A tryptophan stood out in the modelled binding site of this target, an OmdA domain-containing protein from Sordariomycetes. It lay on a helix beside a tyrosine, a proline and a phenylalanine, in a largely nonpolar patch bordered by charged side chains. The binder was a 65-residue miniprotein. All structures and binding effects described here were predicted by computation, and none was measured.

Target sequence: MTTVRVTRAAKAAAEAASLAVSSASPTSLPAKSKPKPKTTKSSQPKSRARKAAPKPVAAPEAQTLSFPSASHFDAWLLQNSSTPSGIWLRFSKKAILASVPSVSYLEAVDVSLCHGWIDGQRKALDEKFYLQRFTPRRRRSLWSQRNVQRVEMLTVEGRMKPAGMAEVDAAKGDGRWEKAYAGPATMEVPEDFANALEENAIAKTAFEGLSRADRYPFLWSITTVKRAETRERKIREFVSLLASGQV

Starting binder sequence: DDDDDDLFDFLYYNDYYHFRAFKRLMRRLSRRHGGSPIVRRILRILLDSLFNFMRFNNIDYTLDF

This is the structural model for those sequences.
Amino acid sequence: MTTVRVTRAAKAAAEAASLAVSSASPTSLPAKSKPKPKTTKSSQPKSRARKAAPKPVAAPEAQTLSFPSASHFDAWLLQNSSTPSGIWLRFSKKAILASVPSVSYLEAVDVSLCHGWIDGQRKALDEKFYLQRFTPRRRRSLWSQRNVQRVEMLTVEGRMKPAGMAEVDAAKGDGRWEKAYAGPATMEVPEDFANALEENAIAKTAFEGLSRADRYPFLWSITTVKRAETRERKIREFVSLLASGQV
Amino acid sequence: DDDDDDLFDFLYYNDYYHFRAFKRLMRRLSRRHGGSPIVRRILRILLDSLFNFMRFNNIDYTLDF
């Protein structure tokens, strides 16, 4: 289990978000705007606000391993795919690859998918190597459209293992497979957000000036919301931010 | 930085790109407009979305924002 750490900018953002969650405790320093009258939970925020801020959980240290090839990583997973802590996989950077052979990142992703594993955080190590997290896929983990496409190809190639197919079958059974999320290159602007932008020319111009990478957090935040009221509120807040010129 | 160059291809093919996109936007908003009430509400929304993504994708990250 890996400890969650926060940088200076993210520390300010996490502190602002923690203060927003903590200011559901009784000090309402940032409460300038009137509460909206949809659901009146803000009249007694103490116990509910304390439950709304999940904290990162410290995890046991994961082992660091390196593999000279995809076949070596596959062989390891055949015997060790039930390792709940996962691993840090060490990769040779391009300059060292000839003298210290290493599975490529893309090969490692394919091998991991075959065994029901998923890649995660990339971490700098030094001038020769970098680290990438690989762990067993968690129950109800979301699927990217990219990983869906990779698994479809791996299935045609006959490479999928029973553990990998079990994760696929679970995702198909609960709708996660069909609802696989798009990456930044392909994610569409949903119709309700597009309509809200059409109603505010300043916000629309600001949004169209953003790169696809900068648009993605807004789009993902909207498209993953299930409740219509929450979705409408997020759209209004994002339009207000865009119209303010503070993006 | 060599790590940033390699990260571009990585970002197209990996769920970690989701984290990096949030980190970059949130860092910019915080640095430029961190005292703004609108920005603080937006940062809260974005952070909650990011934590939900990490929980549902078994991502035990160090959040270095």
């Amino acid at each position: 289990m890996t400890t969650v750490r926060v940088t200076r900018a993210a520390k300010a953002a996490a502190e602002a978000a923690s203060l927003a969650v903590s200011s559901a405790s009784p000090t309402s320093l940032p409460a300038k705007s009137k509460p909206k009258p949809k659901t009146t939970k803000s009249s007694q925020p103490k116990s509910r606000a304390r439950k709304a801020a999940p904290k990162p959980v410290a995890a046991p240290e994961a082992q660091t391993l390196s593999f000279p090839s995809a076949s070596h990583f596959d062989a390891w997973l055949l015997q060790n795919s039930s390792t709940p802590s996962g691993i840090w996989l060490r990769f040779s950077k391009k300059a060292i690859l000839a003298s210290v052979p290493s599975v490529s990142y893309l090969e490692a992703v394919d091998v991991s998918l075959c065994h029901g594993w998923i890649d995660g955080q990339r971490k700098a190590l030094d001038e020769k190597f970098y680290l990438q997290r690989f762990t067993p896929r968690r129950r109800r983990s979301l699927w990217s459209q990219r990983n869906v496409q990779r698994v479809e190809m791996l299935t045609v190639e006959g490479r999928m293992k029973p553990a990998g197919m079990a994760e696929v079958d679970a995702a198909k059974g609960d709708g996660r497979w069909e609802k696989a999320y798009a990456g930044p290159a392909t994610m569409e602007v949903p119709e309700d957000f597009a309509n809200a932008l059409e109603e505010n020319a300043i916000a629309k111009t600001a949004f169209e000036g953003l790169s696809r990478a900068d648009r993605y957090p807004f789009l993902w935040s909207i498209t993953t919301v299930k409740r219509a009221e929450t979705r409408e509120r997020k759209i209004r807040e994002f339009v207000s931010l865009l119209a303010s010129g503070q993006v | 930085d060599d790590d940033d160059d390699d990260l571009f291809d990585f970002l197209y093919y990996n769920d970690y790109y989701h984290f990096r996109a949030f980190k970059r936007l949130m860092r910019r908003l915080s640095r430029r407009h961190g005292g703004s009430p609108i920005v603080r509400r937006i940062l809260r929304i974005l952070l909650d979305s990011l934590f939900n993504f990490m929980r549902f994708n078994n991502i035990d990250y160090t959040l270095d924002f």

In the starting model, the binder's second helix laid His18, Ala21, Phe22 and Leu25 across the target's Tyr216, Pro217, Phe218 and Trp220. Its third helix brought Ile38, Ile42, Ile45 and Leu46 against the target surface around Phe238 and Leu241. Each variant carried several binder swaps and was compared with the reference, meaning the best design so far, initially the starting one.

The first variant, A21M/F56R/N57Q, was predicted to be severely damaging. No reliable binding arrangement emerged, so only the old contacts could be examined. The binder's Ala21 had rested on target Pro217, while near the end of the third helix Phe56 had leaned on target Leu142 and shared a backbone hydrogen bond with it. Binder Asn57 had only grazed that region. The loss could not be assigned to any one swap, and the reference stayed.

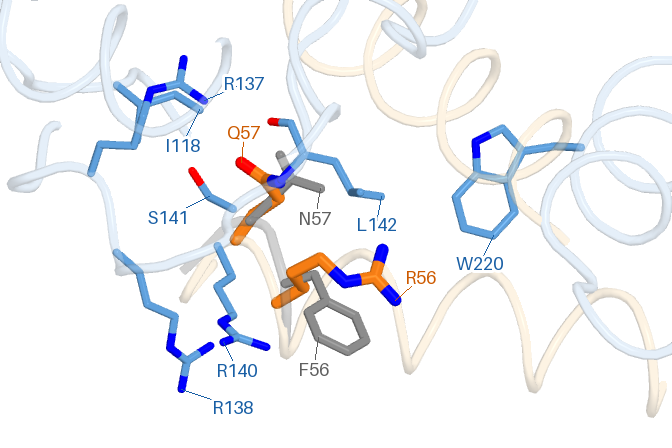
F56R/N57Q laid onto the earlier design's pose near target Arg140, Ser141 and Leu142, with old side chains in gray, new ones in orange and target residues in blue. Here and below, any dashes link polar atoms that lie close in one sampled model; only those that persist from model to model count as bonds in the text.

For A21I/L46N/F56W, the prediction was severe damage, with no dependable placement of the binder. Its Leu46 had bridged the target's Pro217 and Phe238, a nonpolar setting that would offer an asparagine amide few hydrogen-bond partners. That mismatch was a plausible cause, although the larger side chains at binder positions 21 and 56 might also have contributed.

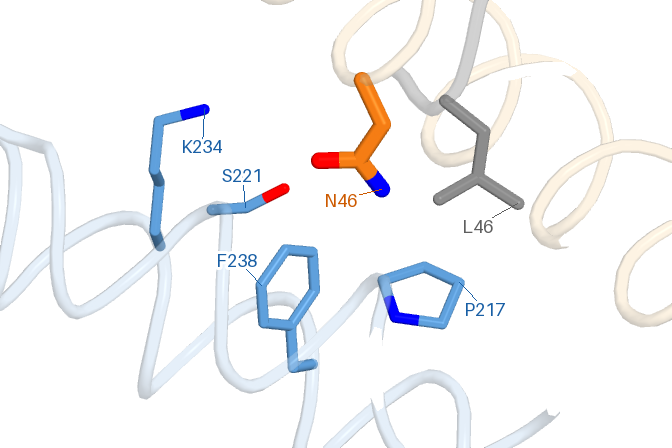
L46N in the binder, with target Pro217, Ser221, Lys234 and Phe238.

F10L/H18I/L25V was predicted to be tolerated, leaving the reference in place. At binder position 18, isoleucine gave up histidine's hydrogen bond to target Tyr216 but stayed against that ring and Trp220, and also reached Tyr181. The binder's Val25 still covered target Pro217 and Phe218, while position 10 had no steady partner before or after. In the shifted pose, nonpolar contact apparently made up for the missing bond.

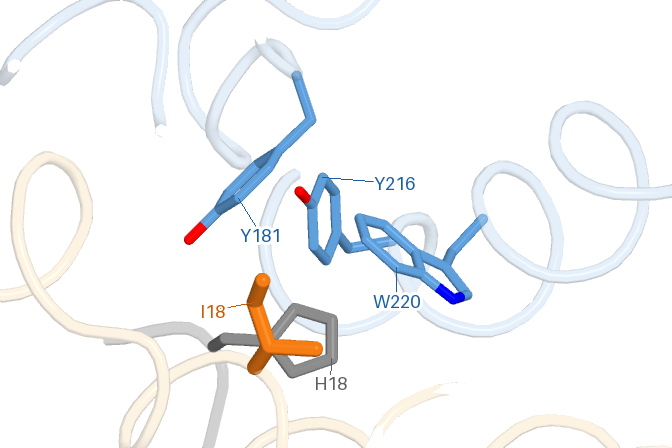
H18I in the binder, with target Tyr181, Tyr216 and Trp220.

R27H/R41E/L47S proved damaging in the prediction and was set aside. The binder's Arg41 had formed a salt bridge with target Glu237. Glutamate found another partner in target Arg233, but it now sat close to the like charge of Glu237, and the shifted pose also brought binder Arg44 near Arg233. These repulsions probably mattered more than the loss of the faint contacts that binder Arg27 and Leu47 had made with the target's N-terminal helix.

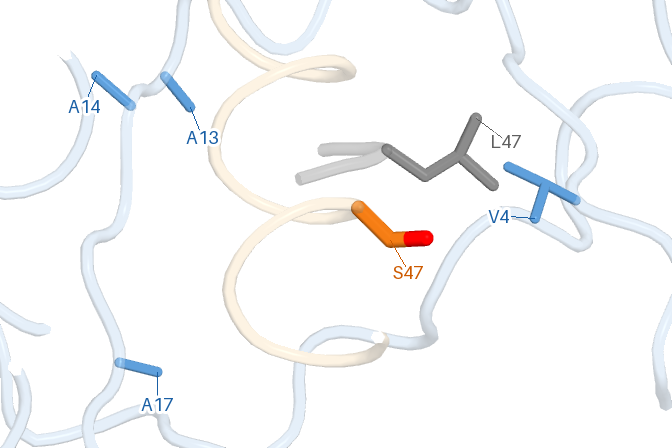
L47S in the binder, with target Val4, Ala13, Ala14 and Ala17.

The combination Y13T/V39S/Y61W was predicted to be highly damaging, and the model settled on no trustworthy complex. Binder Tyr13 had lain against target Arg146 and binder Val39 against Gln246, whereas the loop residue Tyr61 had only brushed target Gln121. Threonine cannot offer an arginine the broad face of an aromatic ring, and serine has less nonpolar surface than valine, so the binder may have lost support at two separate places.

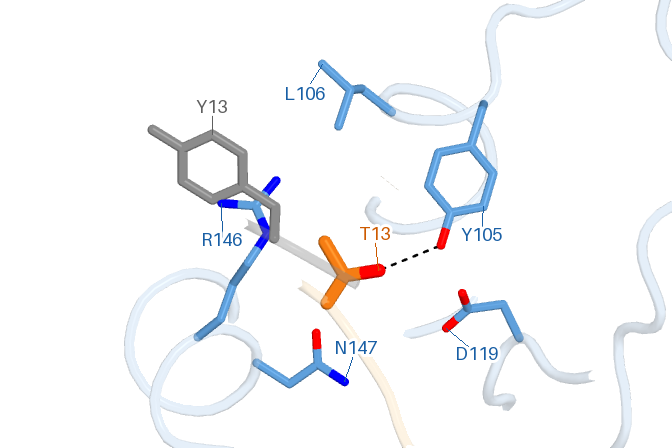
Y13T in the binder, with target Tyr105, Leu106, Asp119 and Arg146.

With N14Q/R28Y/L29V, the computed effect was very damaging, and the binder's position became uncertain. Tyrosine could not reproduce the salt bridge from binder Arg28 to target Asp214. Next to it, valine shortened Leu29, which had reached target Leu241, and introduced a branched residue less suited to a helix. Binder Asn14 had made only glancing contact with target Tyr105 and Asp119, making it a less obvious suspect.

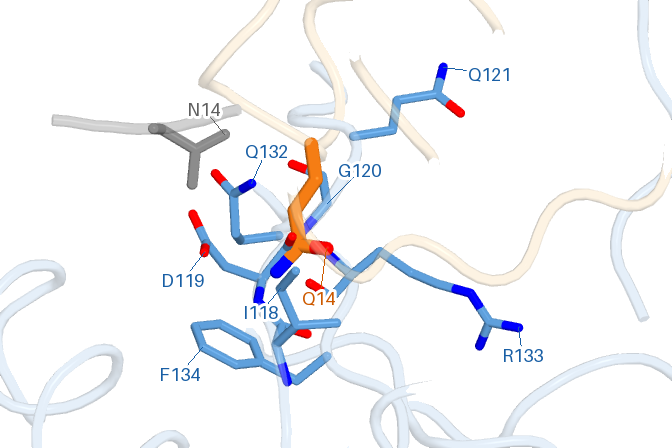
N14Q laid onto the earlier design's pose, with target Asp119, Gly120, Gln121 and Arg133.

R28H/L29V/R44Q was likewise predicted to be severely damaging and yielded no credible pose. Histidine is shorter than arginine and mostly uncharged at neutral pH, so it would be a poor partner for target Asp214. Binder Arg44 had had no steady contact to lose. Suspicion thus fell on binder positions 28 and 29 again, without separating their effects.

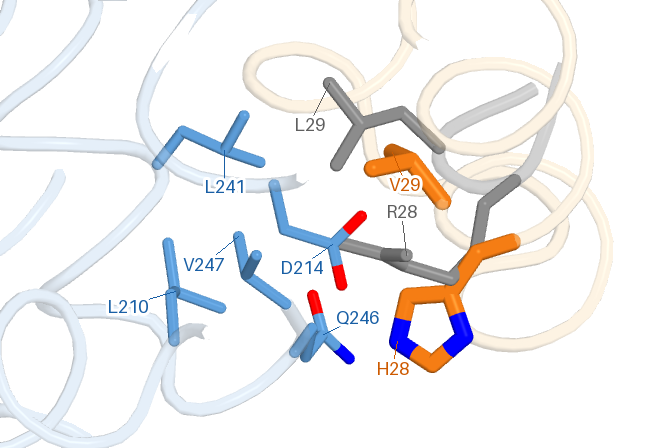
R28H/L29V in the binder, with target Asp214, Leu241, Gln246 and Val247.

Heavy damage was predicted for F22L/R28S/D64M, whose binding mode could not be established. This variant kept binder Leu29 but still removed the charge facing target Asp214. It also took away the ring of binder Phe22, which had spanned target Pro217 and Trp220, and either loss might explain the result. Asp64, in the binder's tail, had not consistently met the target.

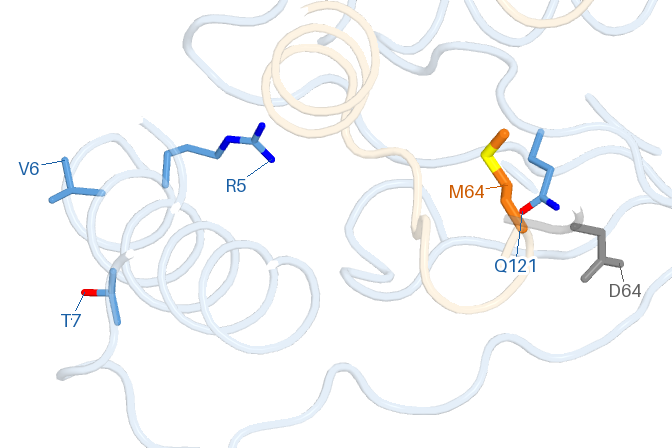
D64M in the binder, with target Arg5, Val6, Thr7 and Gln121.

L7Q/L25A/R41F came out as strongly damaging in the prediction, with no convincing complex. Alanine at binder position 25 would cover much less of target Pro217 and Phe218 than leucine or the previously tolerated valine. Phenylalanine at binder position 41 could not form the salt bridge with target Glu237. Both seemed likelier causes than the swap at Leu7, which had scarcely reached target Arg122. The starting design remained the reference.

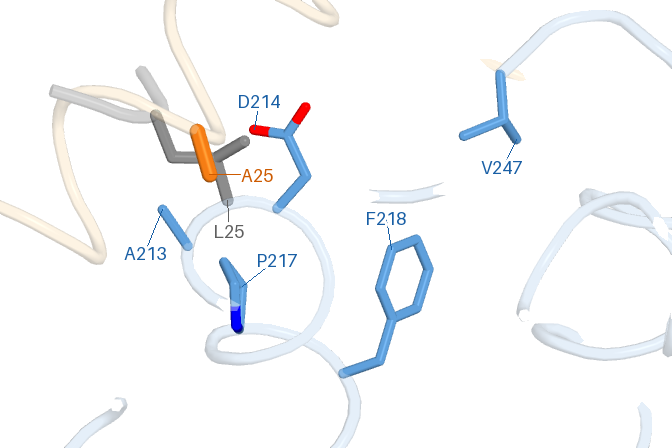
L25A in the binder, with target Asp214, Pro217, Phe218 and Val247.

The prediction for N14S/I42V/D60S was advantageous, and this variant became the reference. Binder Val42 kept isoleucine's contacts with target Glu237, Phe238 and Leu241, while the two new serines remained peripheral. As the pose shifted, binder Leu29 gained target Val247, and Ile38 gained Glu237 and Ser240. The slightly smaller side chain at position 42 may have let the helices settle more snugly, although the three swaps were not tested separately.

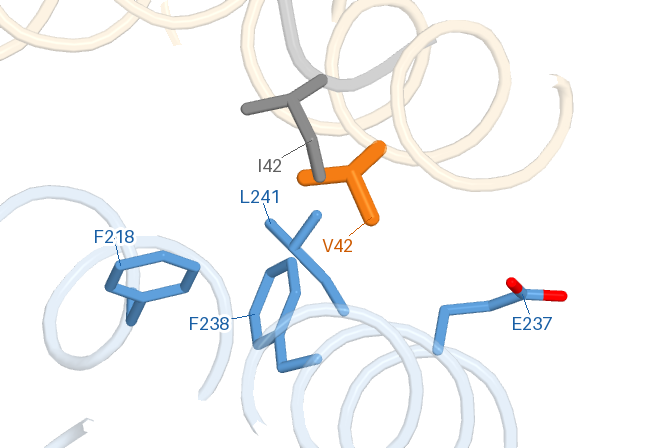
I42V in the binder, with target Phe218, Glu237, Phe238 and Leu241.

On this new background, Y16W/R28V/S49D was predicted to be damaging and was not kept. Binder Asp49 retained the hydrogen bond to target Ser221 and formed a salt bridge with Lys234, but Val28 lost the one with Asp214. Binder Trp16 stayed against target Gly120 and Gln121 without tyrosine's hydrogen bond to the Gln121 backbone, and binder Leu46 slipped away from target Pro217. The new ion pair apparently did not repay these losses.

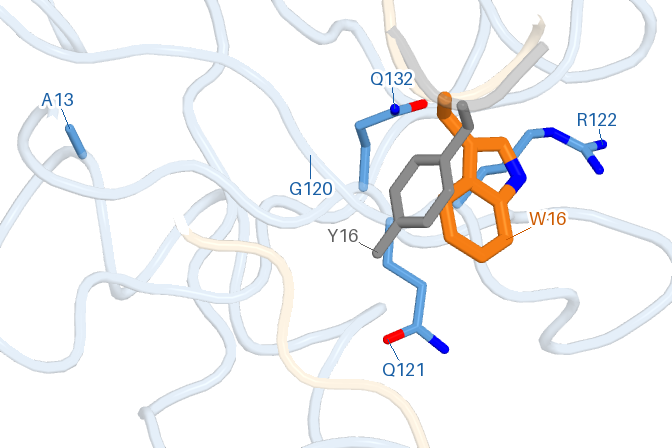
Y16W in the binder, with target Gly120, Gln121 and Arg122.

F10L/Y12V/A21M was tolerated, with little predicted change, and the reference stood. Binder Met21 exchanged alanine's contact with target Pro217 for contacts with Pro184, Ala213 and Tyr216. Binder Leu10 lost the hold that phenylalanine had by then acquired on target Tyr105 and Arg122, and position 12 stayed marginal. Gains and losses may have cancelled. Methionine could evidently be accommodated at position 21, at least on this background.

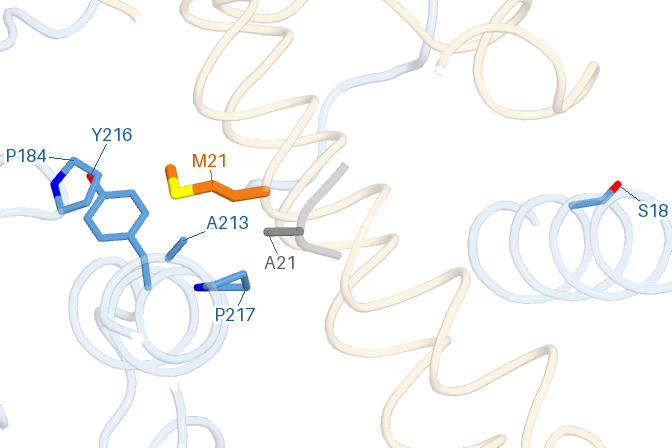
A21M in the binder, with target Pro184, Ala213, Tyr216 and Pro217.

The predicted effect of L11F/L46V/T62N was damaging, so it too was dropped. Binder positions 11 and 62 had no steady target partners in either model. Val46, however, no longer reached target Pro217 or Phe238 and merely skimmed Ser221. Together with the earlier asparagine variant, this suggested that the position needed leucine's length as well as its nonpolar character.

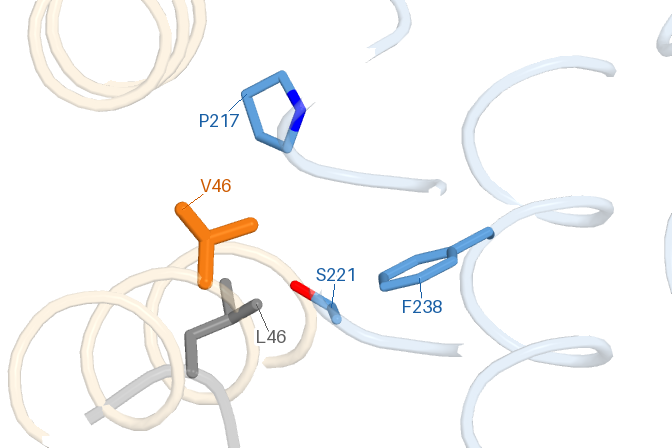
L46V in the binder, with target Pro217, Ser221 and Phe238.

L11E/F56R/N57Q was predicted to be advantageous and took over as the reference. Binder Arg56 stayed against target Leu142 and hydrogen-bonded to the backbone of Arg140. Gln57, longer than asparagine, lay along target Ser141 and Leu142 and bonded to the latter's backbone. Binder Glu11 made a backbone hydrogen bond to target Arg146. In the shifted pose, binder Phe10 met target Pro184 and Ala185, and Tyr12 met Leu106. Long polar side chains seemed to suit the target loop's available backbone groups. Yet F56R/N57Q had also been part of the severely damaging first variant, so its effect probably depended on the accompanying sequence, in a way the contacts did not explain.

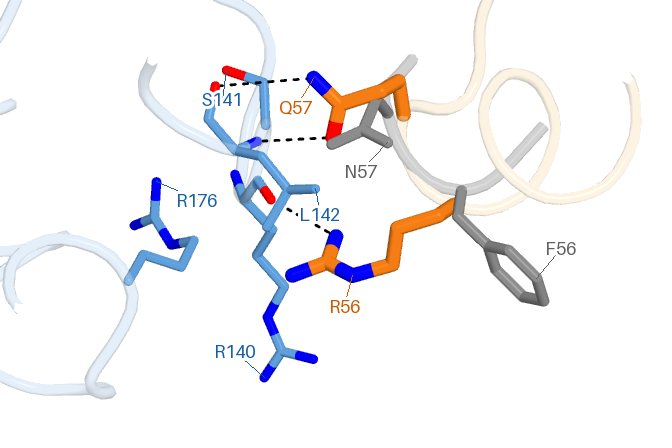
F56R/N57Q, with the old binder laid onto the new pose beside target Arg140, Ser141, Leu142 and Arg176.

Y12H/N58G/F65L was predicted to be tolerated and did not displace the reference. Binder His12 kept target Leu106 but lost Tyr105, and position 58 remained at the fringe of target Arg138. At the binder's C-terminus, Leu65 lacked the backbone hydrogen bonds that Phe65 had made with target Ala9 and Ala10, while binder Phe53 gained target Leu142. The tail's attachment therefore appeared dispensable.

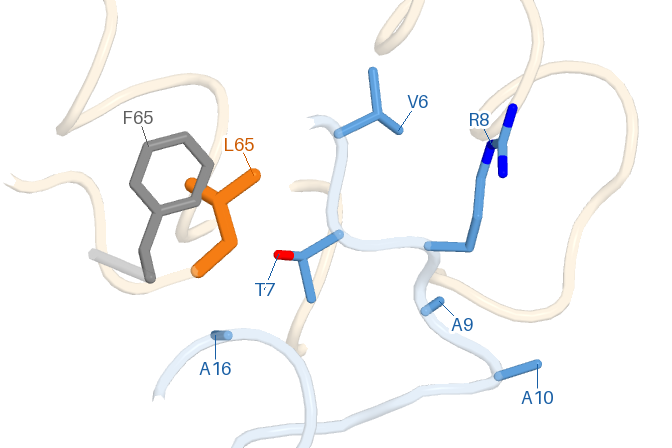
F65L in the binder, with target Arg8, Ala9 and Ala10.

The best design overall combined N14S/I42V/D60S with L11E/F56R/N57Q. It was predicted to bind better than the starting design, and its interface was modelled with confidence.

Final binder sequence: DDDDDDLFDFEYYSDYYHFRAFKRLMRRLSRRHGGSPIVRRVLRILLDSLFNFMRRQNISYTLDF

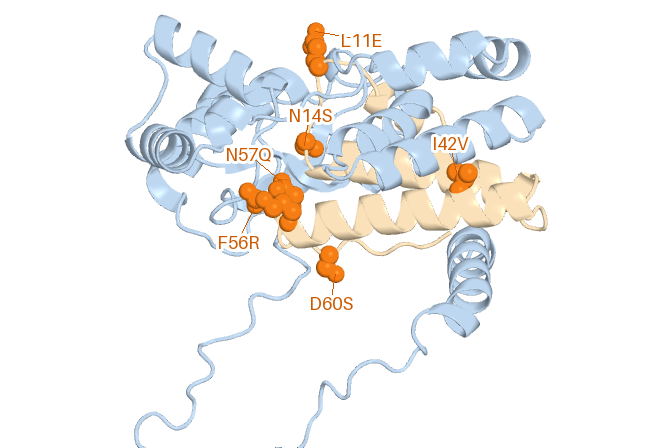
The whole final complex, with the target in pale blue, the binder in pale orange and the side chains that differ from the start as orange spheres.

Because swaps always came in groups, the preferences of single positions remained inferences. The predictions favored a nonpolar core over the target's Pro217, Phe218, Trp220, Phe238 and Leu241, supplied by binder Phe22, leucine or valine at 25, Leu29, Val42 and Leu46. At its rim they favored binder Arg28 and Arg41, facing target Asp214 and Glu237. Farther out, they favored tyrosines at binder positions 13 and 16, against target Arg146 and Gln121, and, in the company of the other retained swaps, Arg56 and Gln57 bonding to the target backbone at Arg140 and Leu142. Binder positions 10, 12, 18, 21 and 65 allowed some latitude. The changes to avoid, by these predictions, were removing or reversing either rim charge, shortening Leu29, reducing position 25 to alanine, and placing a short or polar side chain at position 46.